Computed Side-Chain Changes in an 83-Residue Minibinder against Immunity Protein 50

The target is Immunity protein 50 of the polymorphic toxin system from Janthinobacterium, possibly one domain of the full protein. Such immunity proteins protect bacteria from toxins made by their own kind.

Target sequence: MHVFSIGDTNFEVDVAKSRISLAARADGMREINIRIEADDDVFMRLTEDDDAPWSWALYPPSFILQGLLVAGADAAPVHMLAVDASCTEGECSLYMMDYHDVAELRLVELSSQRLALAGKVDFFGSSLPFAIDMPRMV

Both the structures and the binding outcomes described here are computed, and none has been measured.

The modelled site is part acidic and part greasy. The target's D40 and M44 lie on a helix, and E91, S93, Y95 and Y99 on strands, alongside I64 and the basic R35. Loops supply D50, D51, W56, L58, Y59, M97 and D98. The starting binder is largely helical. Its helix 1 faces the strands, helix 2 runs past D40 and the L58 loop, and a short helix 4 sits near M97.

Starting binder sequence: SKREAFYERMLAEMSPEELEKRRQRTLLWLRKIIRKLEEDEEGEDEEEKEEKIEILEFLIAELEENPDLVMPIPGYVMENGLA

Predicted starting complex, target first:
Amino acid sequence: MHVFSIGDTNFEVDVAKSRISLAARADGMREINIRIEADDDVFMRLTEDDDAPWSWALYPPSFILQGLLVAGADAAPVHMLAVDASCTEGECSLYMMDYHDVAELRLVELSSQRLALAGKVDFFGSSLPFAIDMPRMV
Amino acid sequence: SKREAFYERMLAEMSPEELEKRRQRTLLWLRKIIRKLEEDEEGEDEEEKEEKIEILEFLIAELEENPDLVMPIPGYVMENGLA
């Protein structure tokens, strides 16, 4: 089971469109870049009925975390209790219908085995829990 | 801007097939909103309804000419209460 959840809804993950990279930098840091795309077929099923909770949405959600910097000497799994603007040079956003900032983001685990992260996202005045939990398949 | 840079990165990752799929979904959605506004006889000010339709028709025309507008148009519609 690949989890890409917002509120009580799991959109699942489109593994083929998703990317996770961890690259060494010249400054001794390691740069994490994550792009997770939700599954379009699952999304279409969840929004098929005009009365469904997400029927207002056109596209499955996308999560982009770009330029997250961690200490470069550590080959062990990455765990960060808080990810904020001071840790990232680029992007930390959820896109669904529009660009949404993610708050209270935690990188629970990034290892050779797993990506797990959790946070909150504001959808038009409603703050919803947000989580990704998936095996790392390359 | 951050928002514009974000949209550019999203668009750069889309295949032409994915972009066209999003464009067609957005066009159908905009037309559906217009249809609902036209059918809503218990709606509010007729002048307000006509103004919303005019904006939506403008957005359709813009998106037909520029597929990259798939990124900003959905959020614009939602933020401005057009849906």

This design is the first template, and each mutant is compared with the template current at that point.

1. The first mutant, E18K+R25W, underperforms the template in silico, so the template stays. In the template, the binder's E18 forms a salt bridge with the target's K17, while R25 pairs with D40, packs against M44 and hydrogen-bonds to the backbone of L58. The model gives no reliable placement for the mutant. A likely reason is charge: K18 would face K17, and W25 cannot pair with D40.

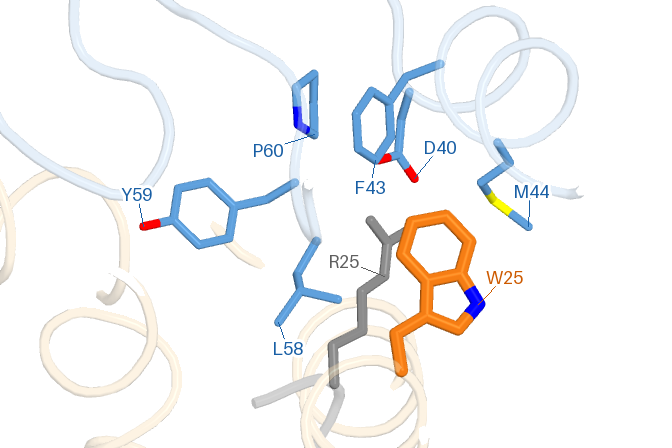
Close-up of R25W with the old side chain gray, the new one orange and the target's D40, F43, M44, L58, Y59 and P60 blue. Each close-up shows one of several predicted models, with close polar atoms joined by dashes; only those that persist from model to model count as bonds in the text.

2. R9Q+W29A is predicted to bind more weakly than the template, which is kept. On helix 1, R9 forms a salt bridge with E91 and a hydrogen bond to Q66; on helix 2, W29 packs against L58 and M97. The new pose is too uncertain to read. Glutamine has no charge for E91 and alanine offers little surface to L58, which may explain the loss, though the two changes cannot be separated.

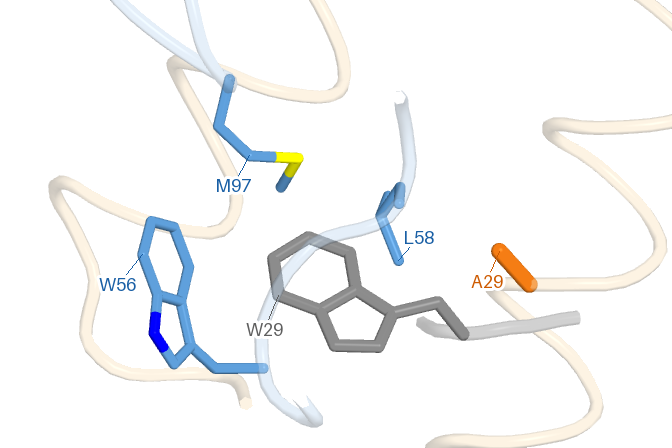
Close-up of W29A with the target's W56, L58 and M97.

3. F6Y+E18A is less likely to bind, by the model, and is not carried forward. F6 starts among I64, E91, S93, Y95 and Y99; as Y6 it packs against Y95 and M97 instead. A18 has no lasting contact with the target. The whole pose shifts, and the salt bridges from R9 to E91 and from R25 to D40 disappear. The added hydroxyl may suit this largely greasy pocket poorly, but E18A could also contribute.

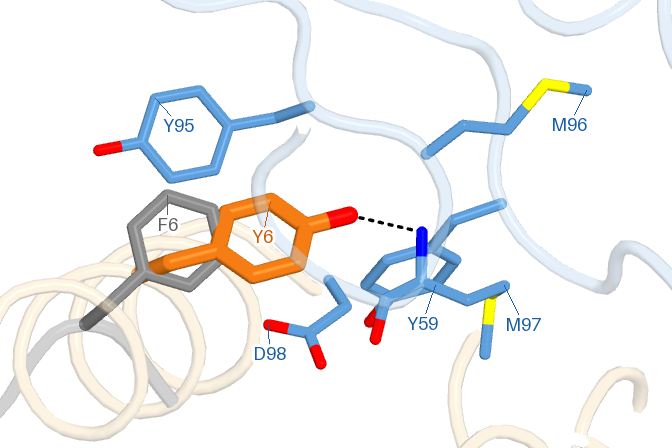
Close-up of F6Y, with the old binder laid onto the new pose and the target's Y59, Y95, M96, M97 and D98.

4. M10G+K32V is predicted to diminish binding, leaving the template unchanged. M10 packs against S62, I64 and Y95, and K32 forms a salt bridge with D50; neither replacement keeps a steady contact. Farther away, M71 and G75 lose their hydrogen bonds to Y95 and M97. The simplest inference is that glycine has no side chain to fill the space and valine no charge to offer D50.

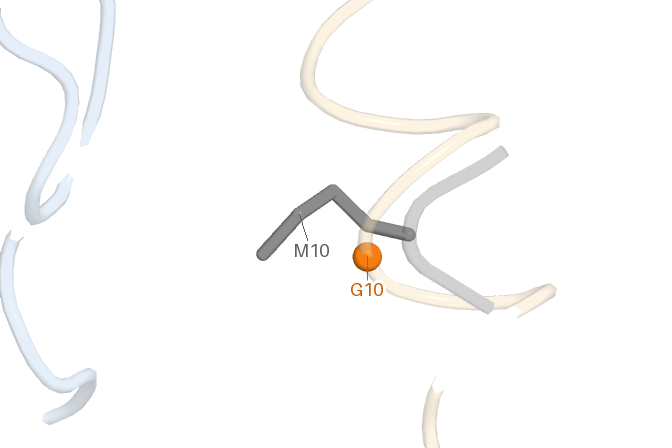
Close-up of M10G, with the old binder laid onto the new pose and no target residue close enough to be drawn.

5. R22F+A83L outperforms the template in silico by a large margin and becomes the new template. R22 packs against Y59 and hydrogen-bonds to it through its backbone; F22 packs against L58 instead. At the chain's end, A83 touches nothing steadily, whereas L83 packs against W56. The pose shifts: K2 gains contacts with E91 and S93, while R9 loses its salt bridge with E91. Added greasy surface beside L58 and W56 probably helps, though the share of each change is unknown.

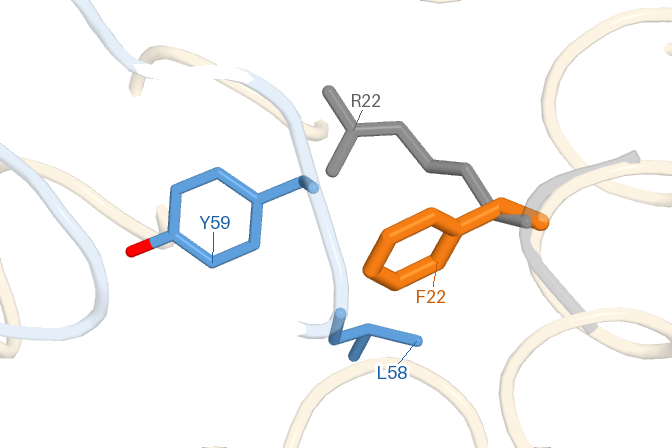
Close-up of R22F, with the old binder laid onto the new pose and the target's L58 and Y59.

6. R25N+L83K is expected to hurt binding badly, and the template stays. R25 pairs with D40 and packs against M44 and L58, while L83 rests on W56. No trustworthy pose emerges for the mutant. Asparagine is shorter and uncharged, so it cannot replace the salt bridge, and lysine is a less greasy partner for W56. Either loss could matter.

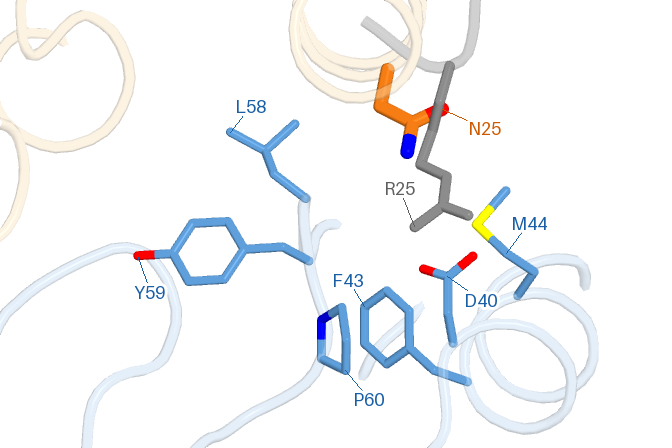
Close-up of R25N with the target's D40, F43, M44, L58, Y59 and P60.

7. E18A+R35I is predicted to bind far more weakly than the template, which is retained. Both positions lie on helix 2, where E18 pairs with the target's K17 and R35 with its D50. The mutant's placement is unreliable, so its contacts cannot be compared. Both replacements are uncharged, and the loss of two salt bridges is a reasonable, if unproven, explanation.

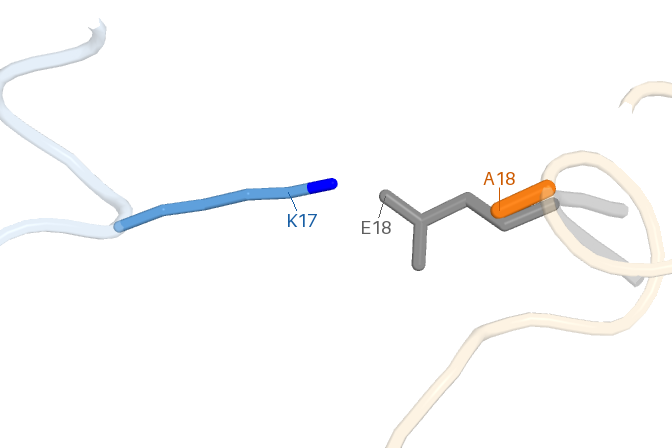
Close-up of E18A, with the variant laid onto the earlier design's pose and the target's K17.

8. E18Y+P74N underperforms the template in silico by a wide margin and is dropped. E18 again starts paired with K17, and P74, on helix 4, packs against L58. The model does not settle on a dependable pose. Asparagine is more polar than proline and so perhaps a poorer neighbour for L58, but the loss of charge at position 18 is an equally open explanation.

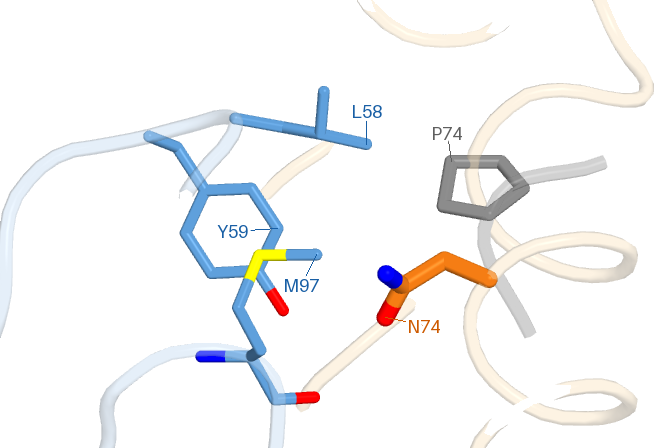
Close-up of P74N with the target's L58, Y59 and M97.

9. E18D+M78E is much less likely to bind, by the model, so the template does not change. Aspartate keeps the negative charge that faces K17, though on a shorter side chain. M78 packs against M97, and glutamate puts a charge where a greasy side chain had been, close to the acidic D98. That mismatch is the more plausible cause, but the mutant has no confident pose to confirm it.

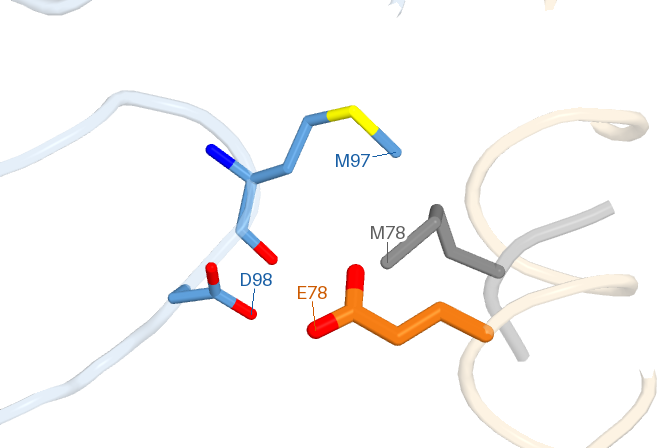
Close-up of M78E with the target's M97 and D98.

10. R25Y+K36L is predicted to diminish binding, and the template is kept. Y25 makes a fair set of contacts: a hydrogen bond to D40 and packing against D40, F43, Y59 and P60. K36 gives up a hydrogen bond to the backbone of D50, and L36 packs against W54. The pose shifts, and K2 leaves E91 and S93 for D101. Both changes remove positive charge near acidic residues, which may outweigh the new packing.

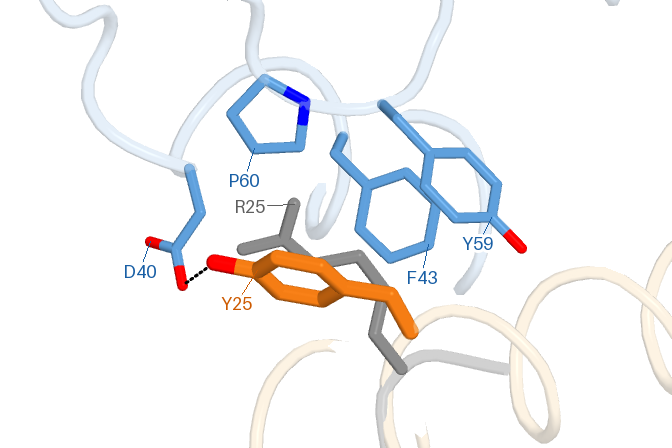
Close-up of R25Y, with the old binder laid onto the new pose and the target's D40, F43, Y59 and P60.

11. L19R+E54A is predicted to bind more tightly than the template and replaces it. Position 19 is on helix 2 and position 54 on helix 3, and neither touches the target steadily before or after the change. The contacts therefore do not explain the gain, nor do they show which change is responsible.

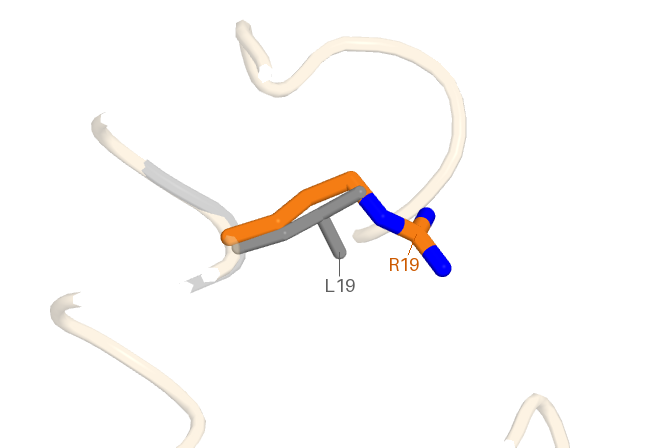
Close-up of L19R, with no target residue close enough to be drawn.

12. E13L+E18K is expected to hurt binding severely, and the template stands. E13, on helix 1, forms a salt bridge with the target's R35, and L13 touches nothing steadily. E18 has no lasting partner in this template, while K18 sits near the like-charged K17. New salt bridges from R9 to E37 and from K32 to D50 do not rescue the design. Charge lost at R35 and repulsion at K17 both fit the result.

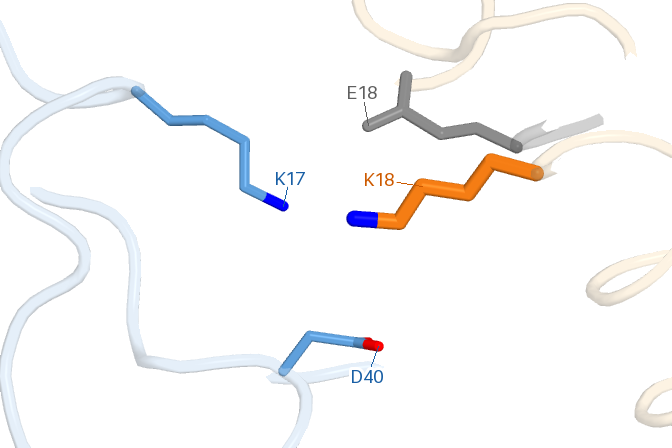
Close-up of E18K with the target's K17 and D40.

13. K2G+M10I underperforms the template in silico and is not adopted. K2 holds E91 by a salt bridge, hydrogen-bonds to S93 and packs against Y99; G2 keeps only a faint touch on Y99. I10, like M10, packs against Y59. The visible damage is thus at position 2, where glycine has no charged side chain for E91, although a contribution from M10I cannot be excluded.

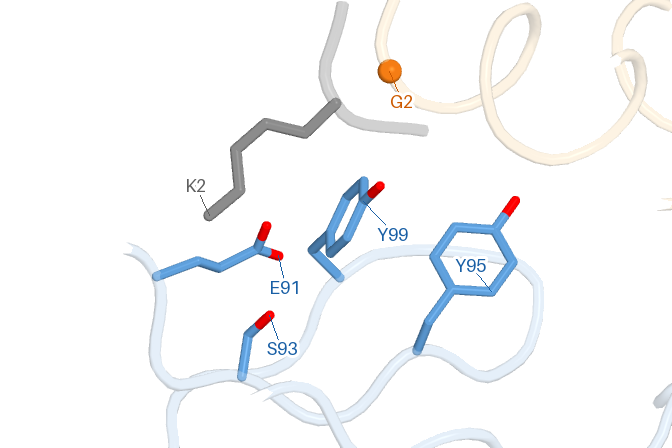
Close-up of K2G with the target's E91, S93, Y95 and Y99.

14. W29F+I33L is predicted to boost binding and becomes the new template. W29 packs against L58 and M97, and its side chain hydrogen-bonds to the backbone of W56. F29 lacks that bond but packs against all three residues. Position 33 touches nothing steadily in either form. K36 gains a salt bridge with D51, and P74 moves from L58 to Y59 and M97. The smaller aromatic ring may simply fit better here, though I33L could also play a part.

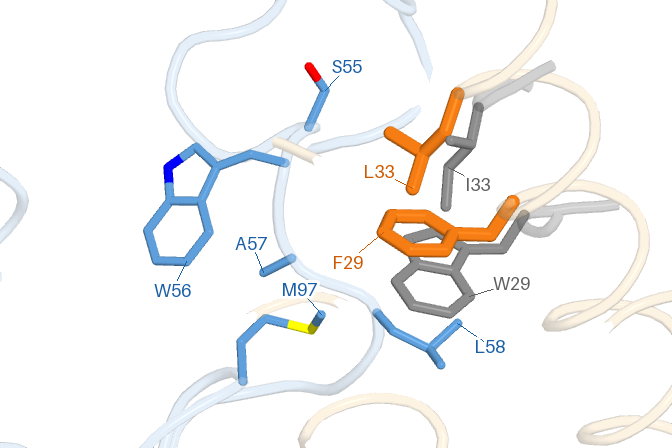
Close-up of W29F and I33L with the target's S55, W56, A57, L58 and M97.

15. M10I+P74S is predicted to bind far more weakly than the template, which remains in place. M10 packs against Y59, but I10 only grazes E37. P74 packs against Y59 and M97; S74 keeps Y59, adding a hydrogen bond, but loses M97. V77 also leaves M97, and K2 loses its salt bridge with E91. Serine is smaller and more polar than proline, which may weaken the greasy contact around M97.

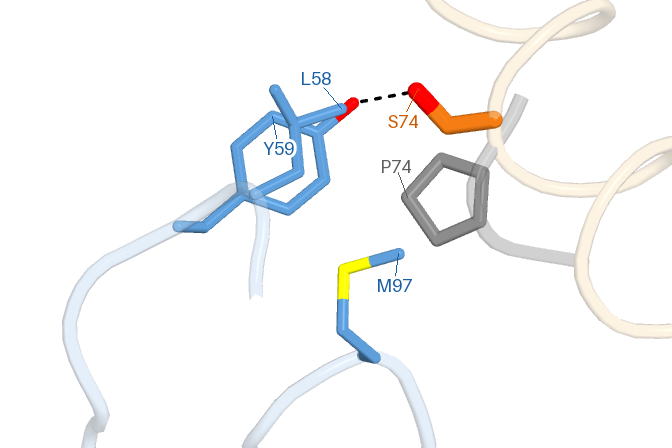
Close-up of P74S with the target's L58, Y59 and M97.

16. E13M+P74G is much less likely to bind, by the model, and the template is unchanged. M13 gives up the salt bridge with R35 and packs against E37, while G74 has only slight contact with L58, Y59 and M97. K2 loses E91 and F22 loses L58, though M78 gains F124. The missing charge at position 13 and the missing bulk at 74 are both credible causes.

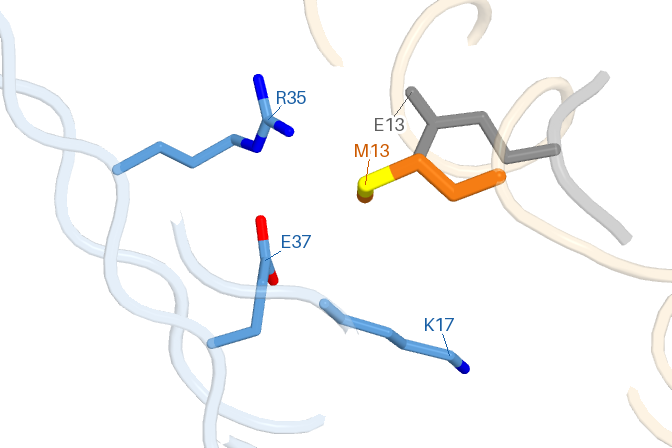
Close-up of E13M with the target's K17, R35 and E37.

17. R9D+T26Y is expected to hurt binding greatly, so the template is retained. R9 packs against the target's R35 despite their like charges, whereas D9 makes no steady contact. Y26 packs against L58, just as T26 does. K2 loses E91 and S93, and E13 ends up near the like-charged E37. An acidic side chain may be unwelcome close to E37 and E91, but T26Y is not cleared of blame.

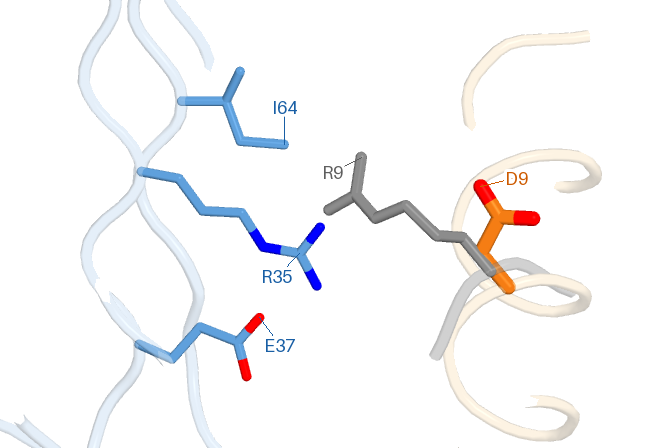
Close-up of R9D with the target's R35, E37 and I64.

18. K2T+F22W is predicted to diminish binding strongly and is set aside. T2 only brushes Y99, losing the salt bridge with E91 and the hydrogen bond to S93. W22 keeps L58 and adds Y59, and R25 and P74 both gain L58. Because the contacts near L58 grow, the uncharged threonine facing E91 is the likelier weakness, though this pairing cannot prove it.

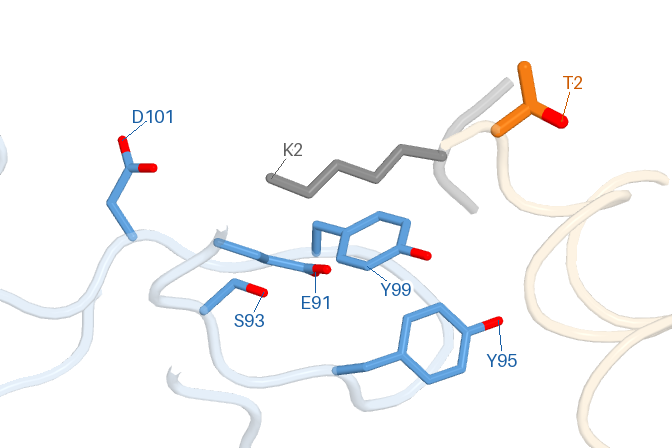
Close-up of K2T with the target's E91, S93, Y95, Y99 and D101.

19. M10V+P74L underperforms the template in silico by a large margin, and the template stays. V10 loses Y59 and finds no steady replacement. L74 packs against L58 rather than Y59 and M97, while V77 leaves M97 and K36 loses its salt bridge with D51. Valine is shorter than methionine, which may explain the gap at position 10; leucine is greasy enough, yet it contacts a different part of the site.

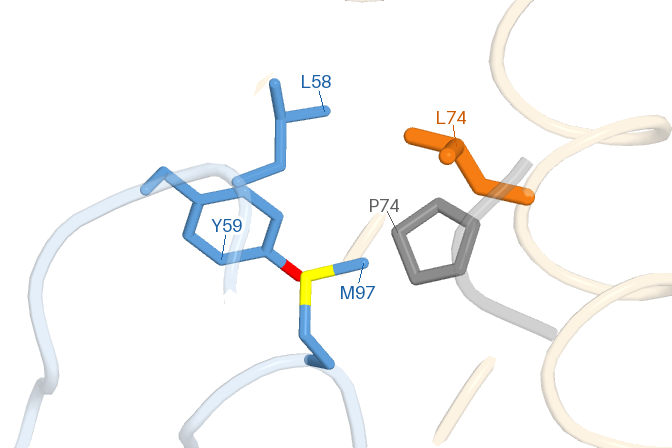
Close-up of P74L with the target's L58, Y59 and M97.

The best design overall is therefore the mutant from paragraph 14, which carries R22F, A83L, L19R, E54A, W29F and I33L. It is predicted to bind far better than the starting design.

Final binder sequence: SKREAFYERMLAEMSPEEREKFRQRTLLFLRKLIRKLEEDEEGEDEEEKEEKIAILEFLIAELEENPDLVMPIPGYVMENGLL

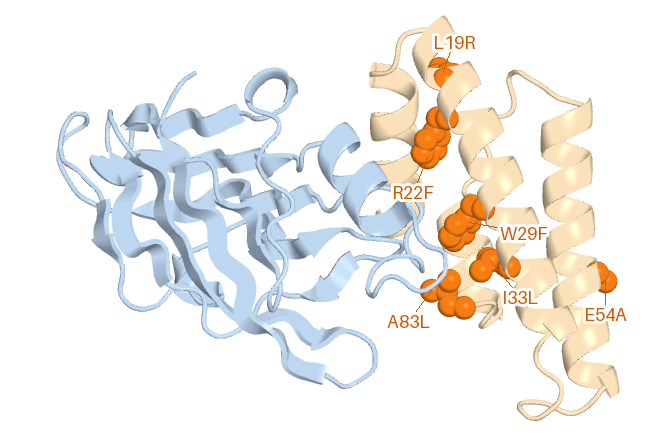
The whole final complex, with the target pale blue, the binder pale orange and the side chains that differ from the start shown as orange spheres.

What this target wants, as far as the predictions show, is a binder that matches charge at the edges and packs greasy side chains in the middle. Basic residues are favored opposite the acids: K2 at E91, R25 at D40, and K32, R35 and K36 around D50 and D51. Every replacement tried at these positions loses, including R25Y, which still reaches D40. E13 suits the basic R35, and both uncharged substitutes fare badly.

Around W56, L58, Y59 and M97, the predictions favor greasy or aromatic side chains: F22, F29, P74, M78 and L83. At position 29 phenylalanine is favored over tryptophan, and alanine loses. At position 74 asparagine, serine, glycine and leucine all lose, so greasiness alone does not seem to be enough. F6 and M10 serve the neighbouring surface, and no substitute tried there helps.

The things to avoid are acids near D98 or E91, lost charge opposite D40, and small or polar replacements in the greasy patch. These lessons keep some doubt, because every mutant combines two changes. Position 18 is the least settled: all its replacements lose, but always in company, and its contact with K17 comes and goes. The gain from L19R+E54A also remains unexplained by contacts.